The target was an archaeal GrpE, the nucleotide exchange factor for the chaperone DnaK. Its site was almost entirely helical, a stretch of leucines and valines bordered by charged side chains, and the binder was a 70-residue miniprotein that laid two helices against it.

Target sequence, possibly one domain of the protein: MGLRILDGMSEEGAESLEELKAQNKELLERLSYAMAEMANLRRVMEKEVSRAEQAAAERLLRKLITVYEDLERVVKSLETTDAPPTLAQALQMVYRELTNILASEGVEKMDVIGKEFNPFDHEAVEYIESDTVTVDTVAEVLSNGYRMGDKILKPPRVKVARPMKQSSG

Starting binder: MSKAEYRDVKAKLEDLRATFKENIGAYQGIIANNPPGSPKVKHAKRKIKGLRKLIRLIEIALAVMDADIS

Structure prediction before any mutation:
């Protein structure tokens, strides 16, 4: 029997019409449920894709930072040597463009010298004892840290001044 | 610049160039898979333009480094 609504009513036709109405209602309910499930799956997938894209961008930025730091060191050393002018200029232009790209992505150098050491954000390479600090404090930055908003892309490598334990006296 | 430092910088620039080419490929995929003129496509096109500029600058630097050795 097709999807058409039956015309005319006999006792058998009335019962058949009620069966078709019930099947139609059930199919509409199943369709509505399936559509809701598809919408939910789409939302979950969109969130997973967004997270993957962010993670890939962060991996790229971390790689760029490593090259950027090496290039910064080289460019600065060329200022104090008799490097060929065309080489120095070319490397300076690459360095400048990397600086622009990092800035445009919201990447900042972390300013941590003299601030309280934070083991979640900073990498301690060396500890020294100091009688001038009351808490573990960043005494020296051995390599720069970089962040993008609240996310640490590369922790600064630091020398930490720790409070001296006083002798019992 | 020492010979070791020179070789190290060259290798890092070559690696960076390869990384930029990979990223251009990824952005080209974004352009192919999104409506023309969409925000994602406009963003990807700007990124490709910047990366191509960087690749050109790196290639110039590498050519100067190679000529200096020979």
């Amino acid at each position: 029997m097709g999807l058409r609504i039956l015309d005319g009513m006999s006792e058998e036709g009335a019962e058949s019409l009620e069966e078709l109405k019930a099947q139609n209602k059930e199919l509409l309910e199943r369709l509505s449920y399936a559509m809701a499930e598809m919408a939910n799956l789409r939302r979950v997938m969109e969130k997973e894709v967004s997270r993957a894209e962010q993670a890939a961008a962060e991996r790229l930025l971390r790689k760029l930072i490593t090259v950027y730091e090496d290039l910064e060191r080289v460019v600065k050393s060329l200022e104090t040597t008799d490097a060929p002018p065309t080489l120095a200029q070319a490397l300076q232009m690459v360095y400048r463009e990397l600086t622009n790209i990092l800035a445009s992505e919201g990447v900042e150098k972390m300013d941590v010298i003299g601030k309280e050491f934070n083991p979640f954000d900073h990498e301690a390479v060396e500890y020294i004892e100091s009688d001038t600090v009351t808490v573990d404090t960043v005494a020296e930055v051995l390599s720069n840290g970089y962040r993008m908003g609240d996310k640490i892309l590369k922790p600064p490598r630091v020398k930490v001044a720790r409070p001296m334990k006083q002798s019992s006296g | 610049m020492s010979k070791a430092e020179y070789r190290d910088v060259k290798a890092k620039l070559e690696d960076l160039r390869a990384t930029f080419k990979e990223n251009i490929g990824a952005y080209q995929g974004i352009i192919a898979n999104n409506p023309p003129g969409s925000p994602k496509v406009k963003h990807a096109k700007r990124k490709i333009k910047g990366l191509r500029k960087l690749i050109r600058l790196i290639e110039i630097a590498l050519a100067v480094m190679d000529a200096d050795i020979s």

All structures and outcomes came from computational prediction of the interface, not from experiment. Each mutant carried one substitution in the binder and was compared with the reference, the best design up to that point.

## Mutant 1: position 61

A to I at position 61 lowered computed binding. The alanine, on helix 2, had just grazed target L87, A90 and L91, and with isoleucine the binder could not be placed reliably. There may have been too little room for a branched side chain.

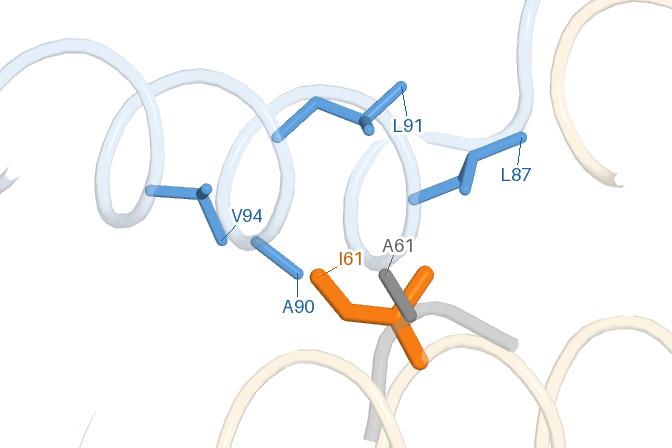
A to I at position 61, with the old side chain in gray, the new one in orange and target L87, A90, L91 and V94 in blue. Throughout, dashed lines are the polar contacts of just the one model drawn; the description keeps to bonds found in a majority of the models.

## Mutant 2: position 58

I to M at position 58 left predicted affinity about the same. Either side chain rested on target V94, so methionine seemed an adequate stand-in. A salt bridge from binder K40 to target E53 disappeared at no evident cost.

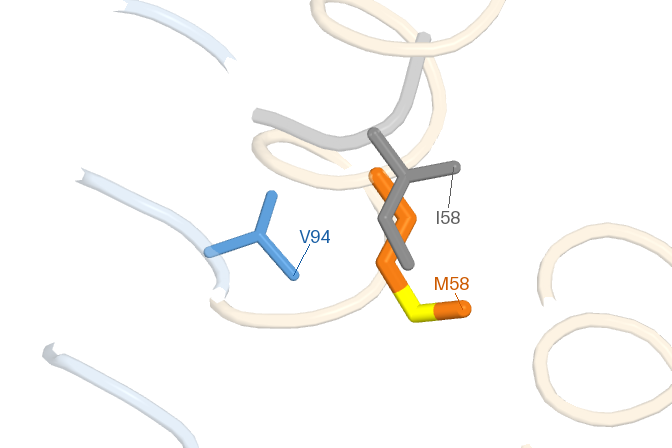
I to M at position 58, beside target V94.

## Mutant 3: position 13

L to M at position 13 was expected to make little difference. The leucine, on helix 1, had scarcely reached target L91, whereas methionine packed against target L71 and V94. That closer packing brought no clear advantage, and leucine stayed.

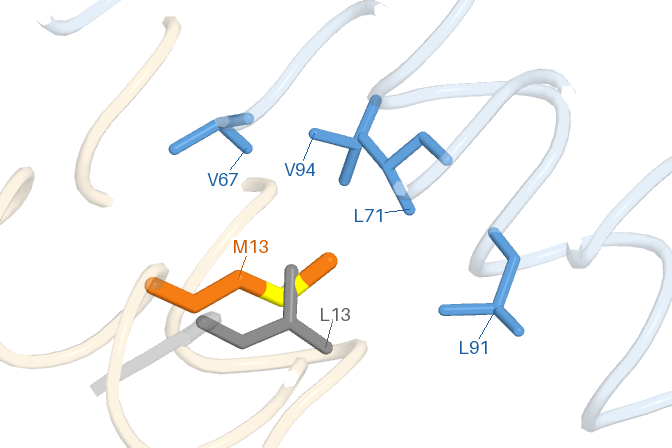
L to M at position 13, with target V67, L71, L91 and V94.

## Mutant 4: position 47

With K to I at position 47, predicted affinity decreased. The lysine had formed a salt bridge from helix 2 to target E105, and the mutant gave no dependable pose. Isoleucine cannot pair with a carboxylate, which probably accounted for the loss.

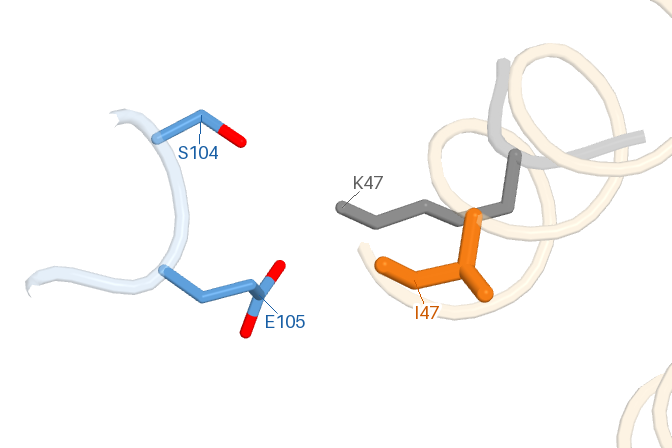
K to I at position 47, near target S104 and E105.

## Mutant 5: position 12

K to D at position 12 sent computed binding sharply up, and this mutant replaced the starting design as the reference. The lysine had packed against target D70 and formed a salt bridge with it. Aspartate lay against target V67 instead, while binder L16 gained packing on target K63 and binder K40 lost its bridge to target E53. The contacts did not readily explain so large a gain, since an attractive pair had given way to like charges close together.

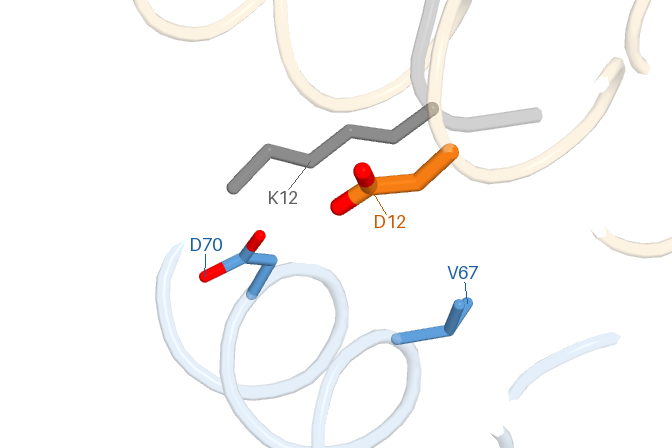
K to D at position 12, with target V67 and D70.

## Mutant 6: position 12

D to M at position 12 was expected to hurt badly. Methionine reached target D70, L71 and V74, but the pose shifted. Binder L13 and F20 gained packing, while binder M1 lost target V74 and binder D15 and L16 lost their hold on target K63, salt bridge included. The longer side chain may have displaced helix 1.

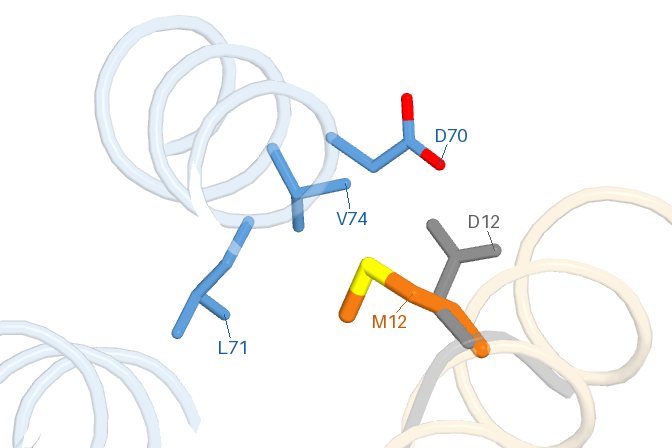
D to M at position 12, with target D70, L71 and V74 and the old binder laid onto the new pose.

## Mutant 7: position 57

Predicted affinity fell steeply with L to F at position 57. The leucine had rested on target E97, and the ring reached target M93 as well. Binder D68 gained packing on target P84, but binder K53 no longer packed against target E97. Perhaps the ring was too bulky for helix 2 to sit well.

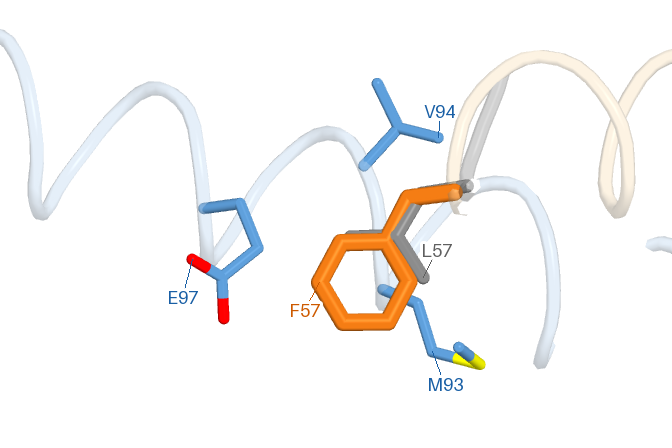
L to F at position 57, with target M93, V94 and E97.

## Mutant 8: position 65

M to W at position 65 hardly moved computed binding and was not kept. Both residues packed against target L87. Binder D68 picked up contacts with target P84 and T86, and binder I69 with target L87, without apparent benefit.

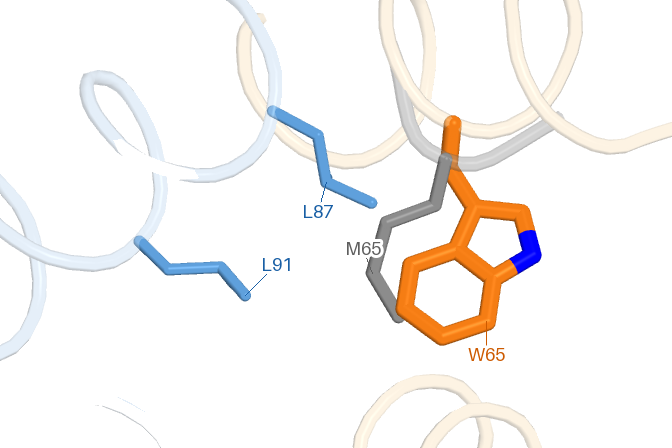
M to W at position 65, near target L87 and L91.

## Mutant 9: position 12

After D to H at position 12, computed binding went down. Histidine replaced the like-charge pairing with a hydrogen bond to target D70, but gave up the packing on target V67, and binder L16 came away from target K63. Fit seemed to matter more here than complementing the target's charge.

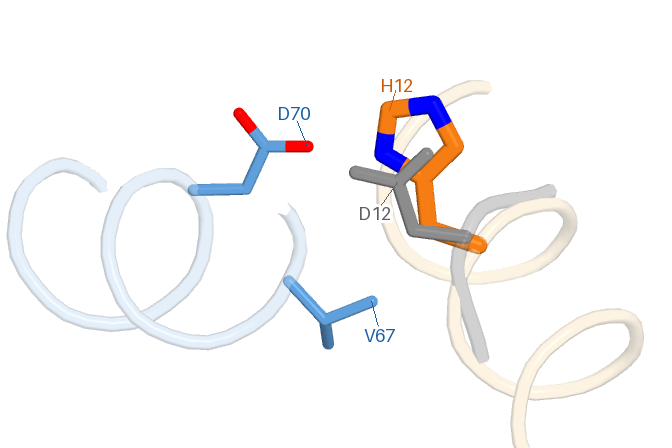
D to H at position 12, with target V67 and D70.

## Mutant 10: position 5

E to K at position 5 decreased predicted affinity. Both side chains only brushed target V74, so the contacts offered no explanation. Reversing the charge might have altered longer-range electrostatics or destabilized the start of helix 1, where acidic residues are generally favorable.

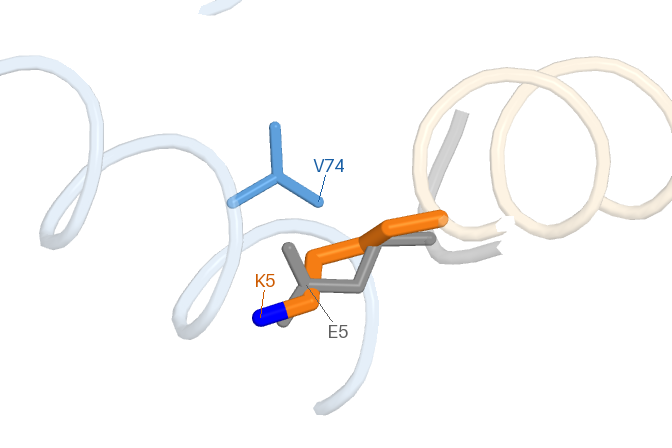
E to K at position 5, beside target V74.

## Mutant 11: position 58

I to Y at position 58 caused a large drop in computed binding. In this reference the isoleucine made only light contact with target V94, yet tyrosine left the binder without a trustworthy placement. Since methionine had been tolerated, the position probably accepted aliphatic chains but not a large, polar-tipped ring.

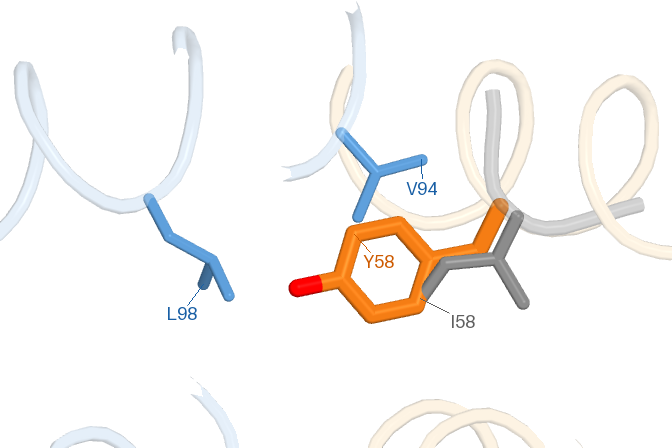
I to Y at position 58, with target V94 and L98.

## Mutant 12: position 6

Y to F at position 6 was expected neither to help nor to hurt. Each ring only skimmed target L87, and binder M1 gained packing on target L78. The hydroxyl appeared dispensable, though the reference kept its tyrosine.

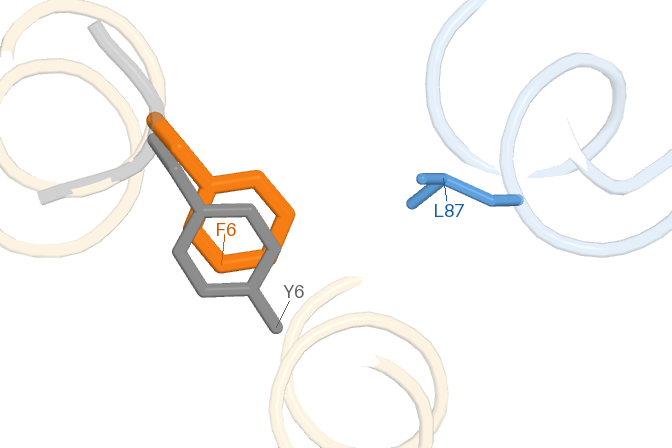
Y to F at position 6, near target L87.

## Mutant 13: position 57

L to Y at position 57 greatly decreased predicted affinity. Like phenylalanine, tyrosine added target M93 to the existing contact with target E97. On the other helix, binder L16 and T19 lost their packing against target K63. Both aromatics had fared poorly, suggesting that a ring here disturbed the wider interface.

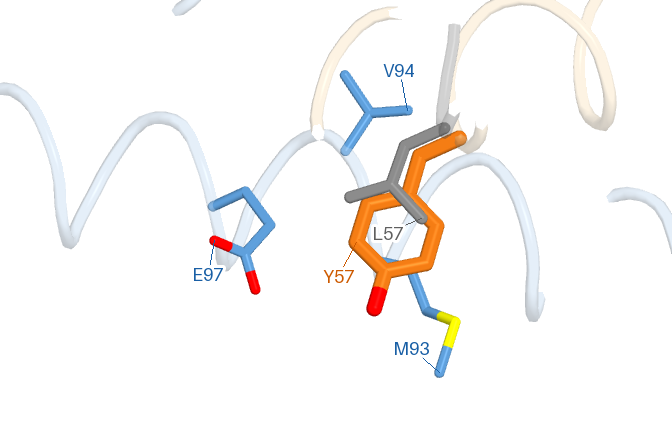
L to Y at position 57, with target M93, V94 and E97.

## Mutant 14: position 20

With F to A at position 20, computed binding went up, and the mutant became the reference, retaining D12. The phenylalanine had packed against target L60 and L64, whereas alanine hardly reached L60. Binder T19 and N23 now packed on that leucine, and binder E22 formed a salt bridge with target R59, although T19 lost its hydrogen bond to target K63. Removing the ring plausibly let this part of helix 1 settle closer.

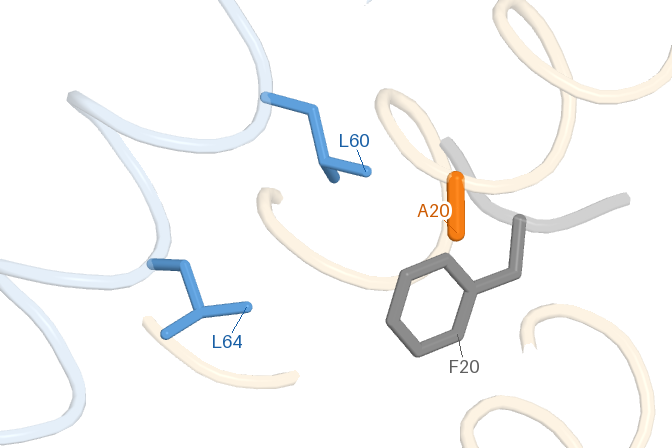
F to A at position 20, with target L60 and L64.

## Mutant 15: position 68

D to L at position 68 increased predicted affinity and joined D12 and A20 in a new reference. The aspartate had made only glancing contact with target P84 and L87. Leucine packed against target L78 and L87, a nonpolar patch that presumably suited it better than a carboxylate. The pose also shifted: binder M1 gained target R73 and S77, and binder Y6 gained target V74, while binder D12, L16 and N23 lost packing on target V67, L98 and L60, respectively.

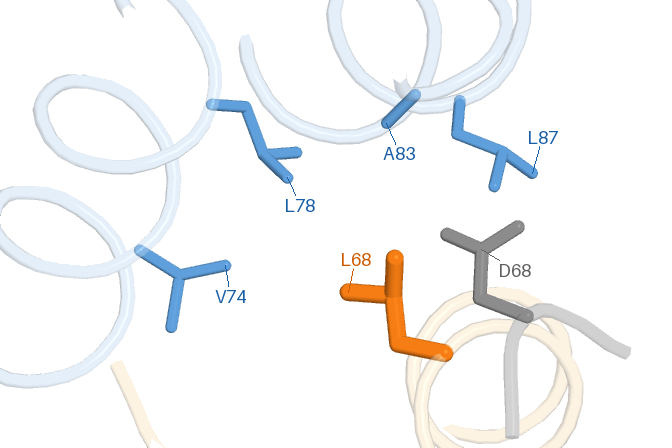
D to L at position 68, with target V74, L78, A83 and L87 and the old binder laid onto the new pose.

## Mutant 16: position 12

Computed binding held steady with D to N at position 12, so aspartate stayed. Both residues packed against target T66, and asparagine hydrogen-bonded to target D70 instead of presenting a like charge. Taken with lysine, methionine and histidine, this suggested that a short polar side chain mattered more than a negative charge.

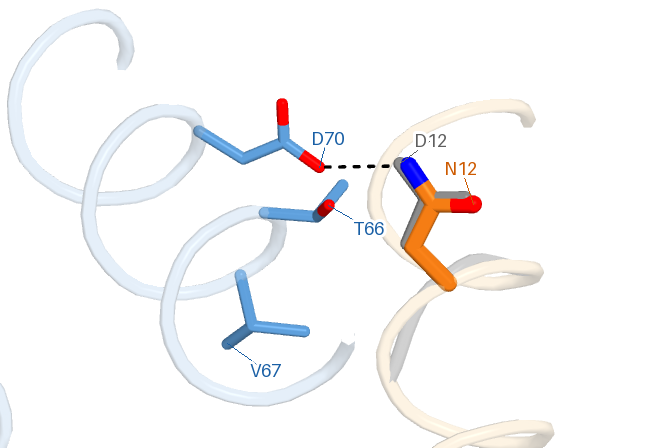
D to N at position 12, with target T66, V67 and D70.

## Mutant 17: position 6

Y to L at position 6 left predicted affinity essentially unchanged, and the reference stood. Leucine packed against target V74 as tyrosine had, so a ring seemed unnecessary. Elsewhere, binder M65 gained target L91 and binder A61 lost target L71.

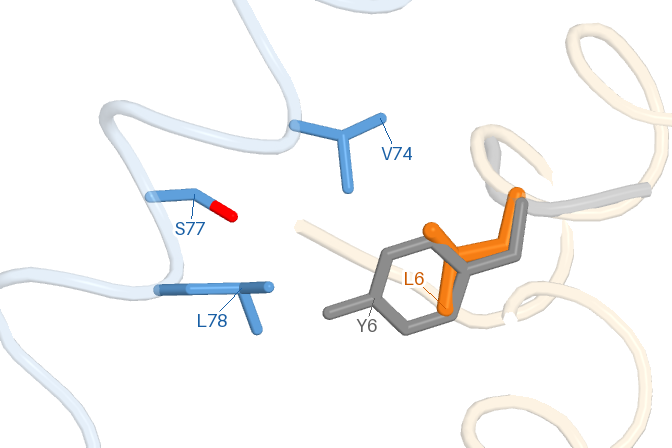
Y to L at position 6, with target V74, S77 and L78.

## The best design and what the predictions favored

Mutant 15 was the best overall, with computed binding far above that of the starting design. It carried K to D at position 12, F to A at position 20 and D to L at position 68.

Final binder: MSKAEYRDVKADLEDLRATAKENIGAYQGIIANNPPGSPKVKHAKRKIKGLRKLIRLIEIALAVMDALIS

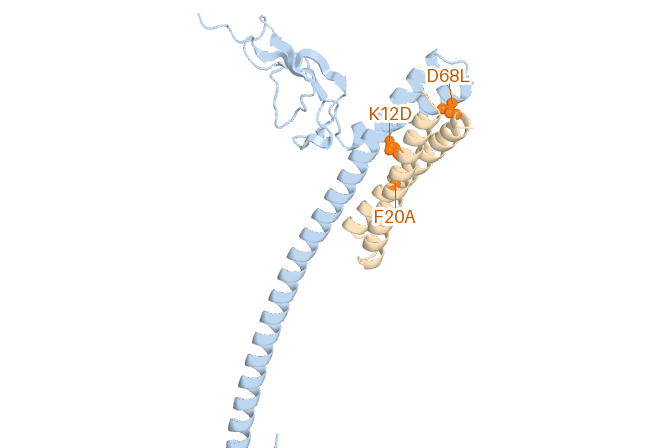
The final complex, with the target in pale blue, the binder in pale orange and the side chains that differ from the start as orange spheres.

The predictions favored a largely aliphatic binding face with charged partners along its edge. On helix 1, binder V9, L13, L16 and T19 covered the target helix from L60 to V74. On helix 2, binder L54 and A61 met target L60 and L71, L57 and I60 met target V94, and V64 and L68 met target L87. Binder D15, E22, K40, K47 and K53 formed salt bridges with target K63, R59, E46, E105 and E97, respectively. Of these bridging residues only K47 was varied, and lysine was preferred to isoleucine.

The favored side chains were short and polar at binder position 12, small at 20 and 61, aliphatic at 57 and 58, and hydrophobic at 68. Positions 6, 13 and 65 tolerated the hydrophobic alternatives tried. The predictions argued against aromatic rings at 20, 57 and 58, larger residues at 12 and 61, and lysine at 5. Extra contacts at the substituted residue were a poor guide by themselves, and what seemed to count was whether a side chain let both helices sit well on the target.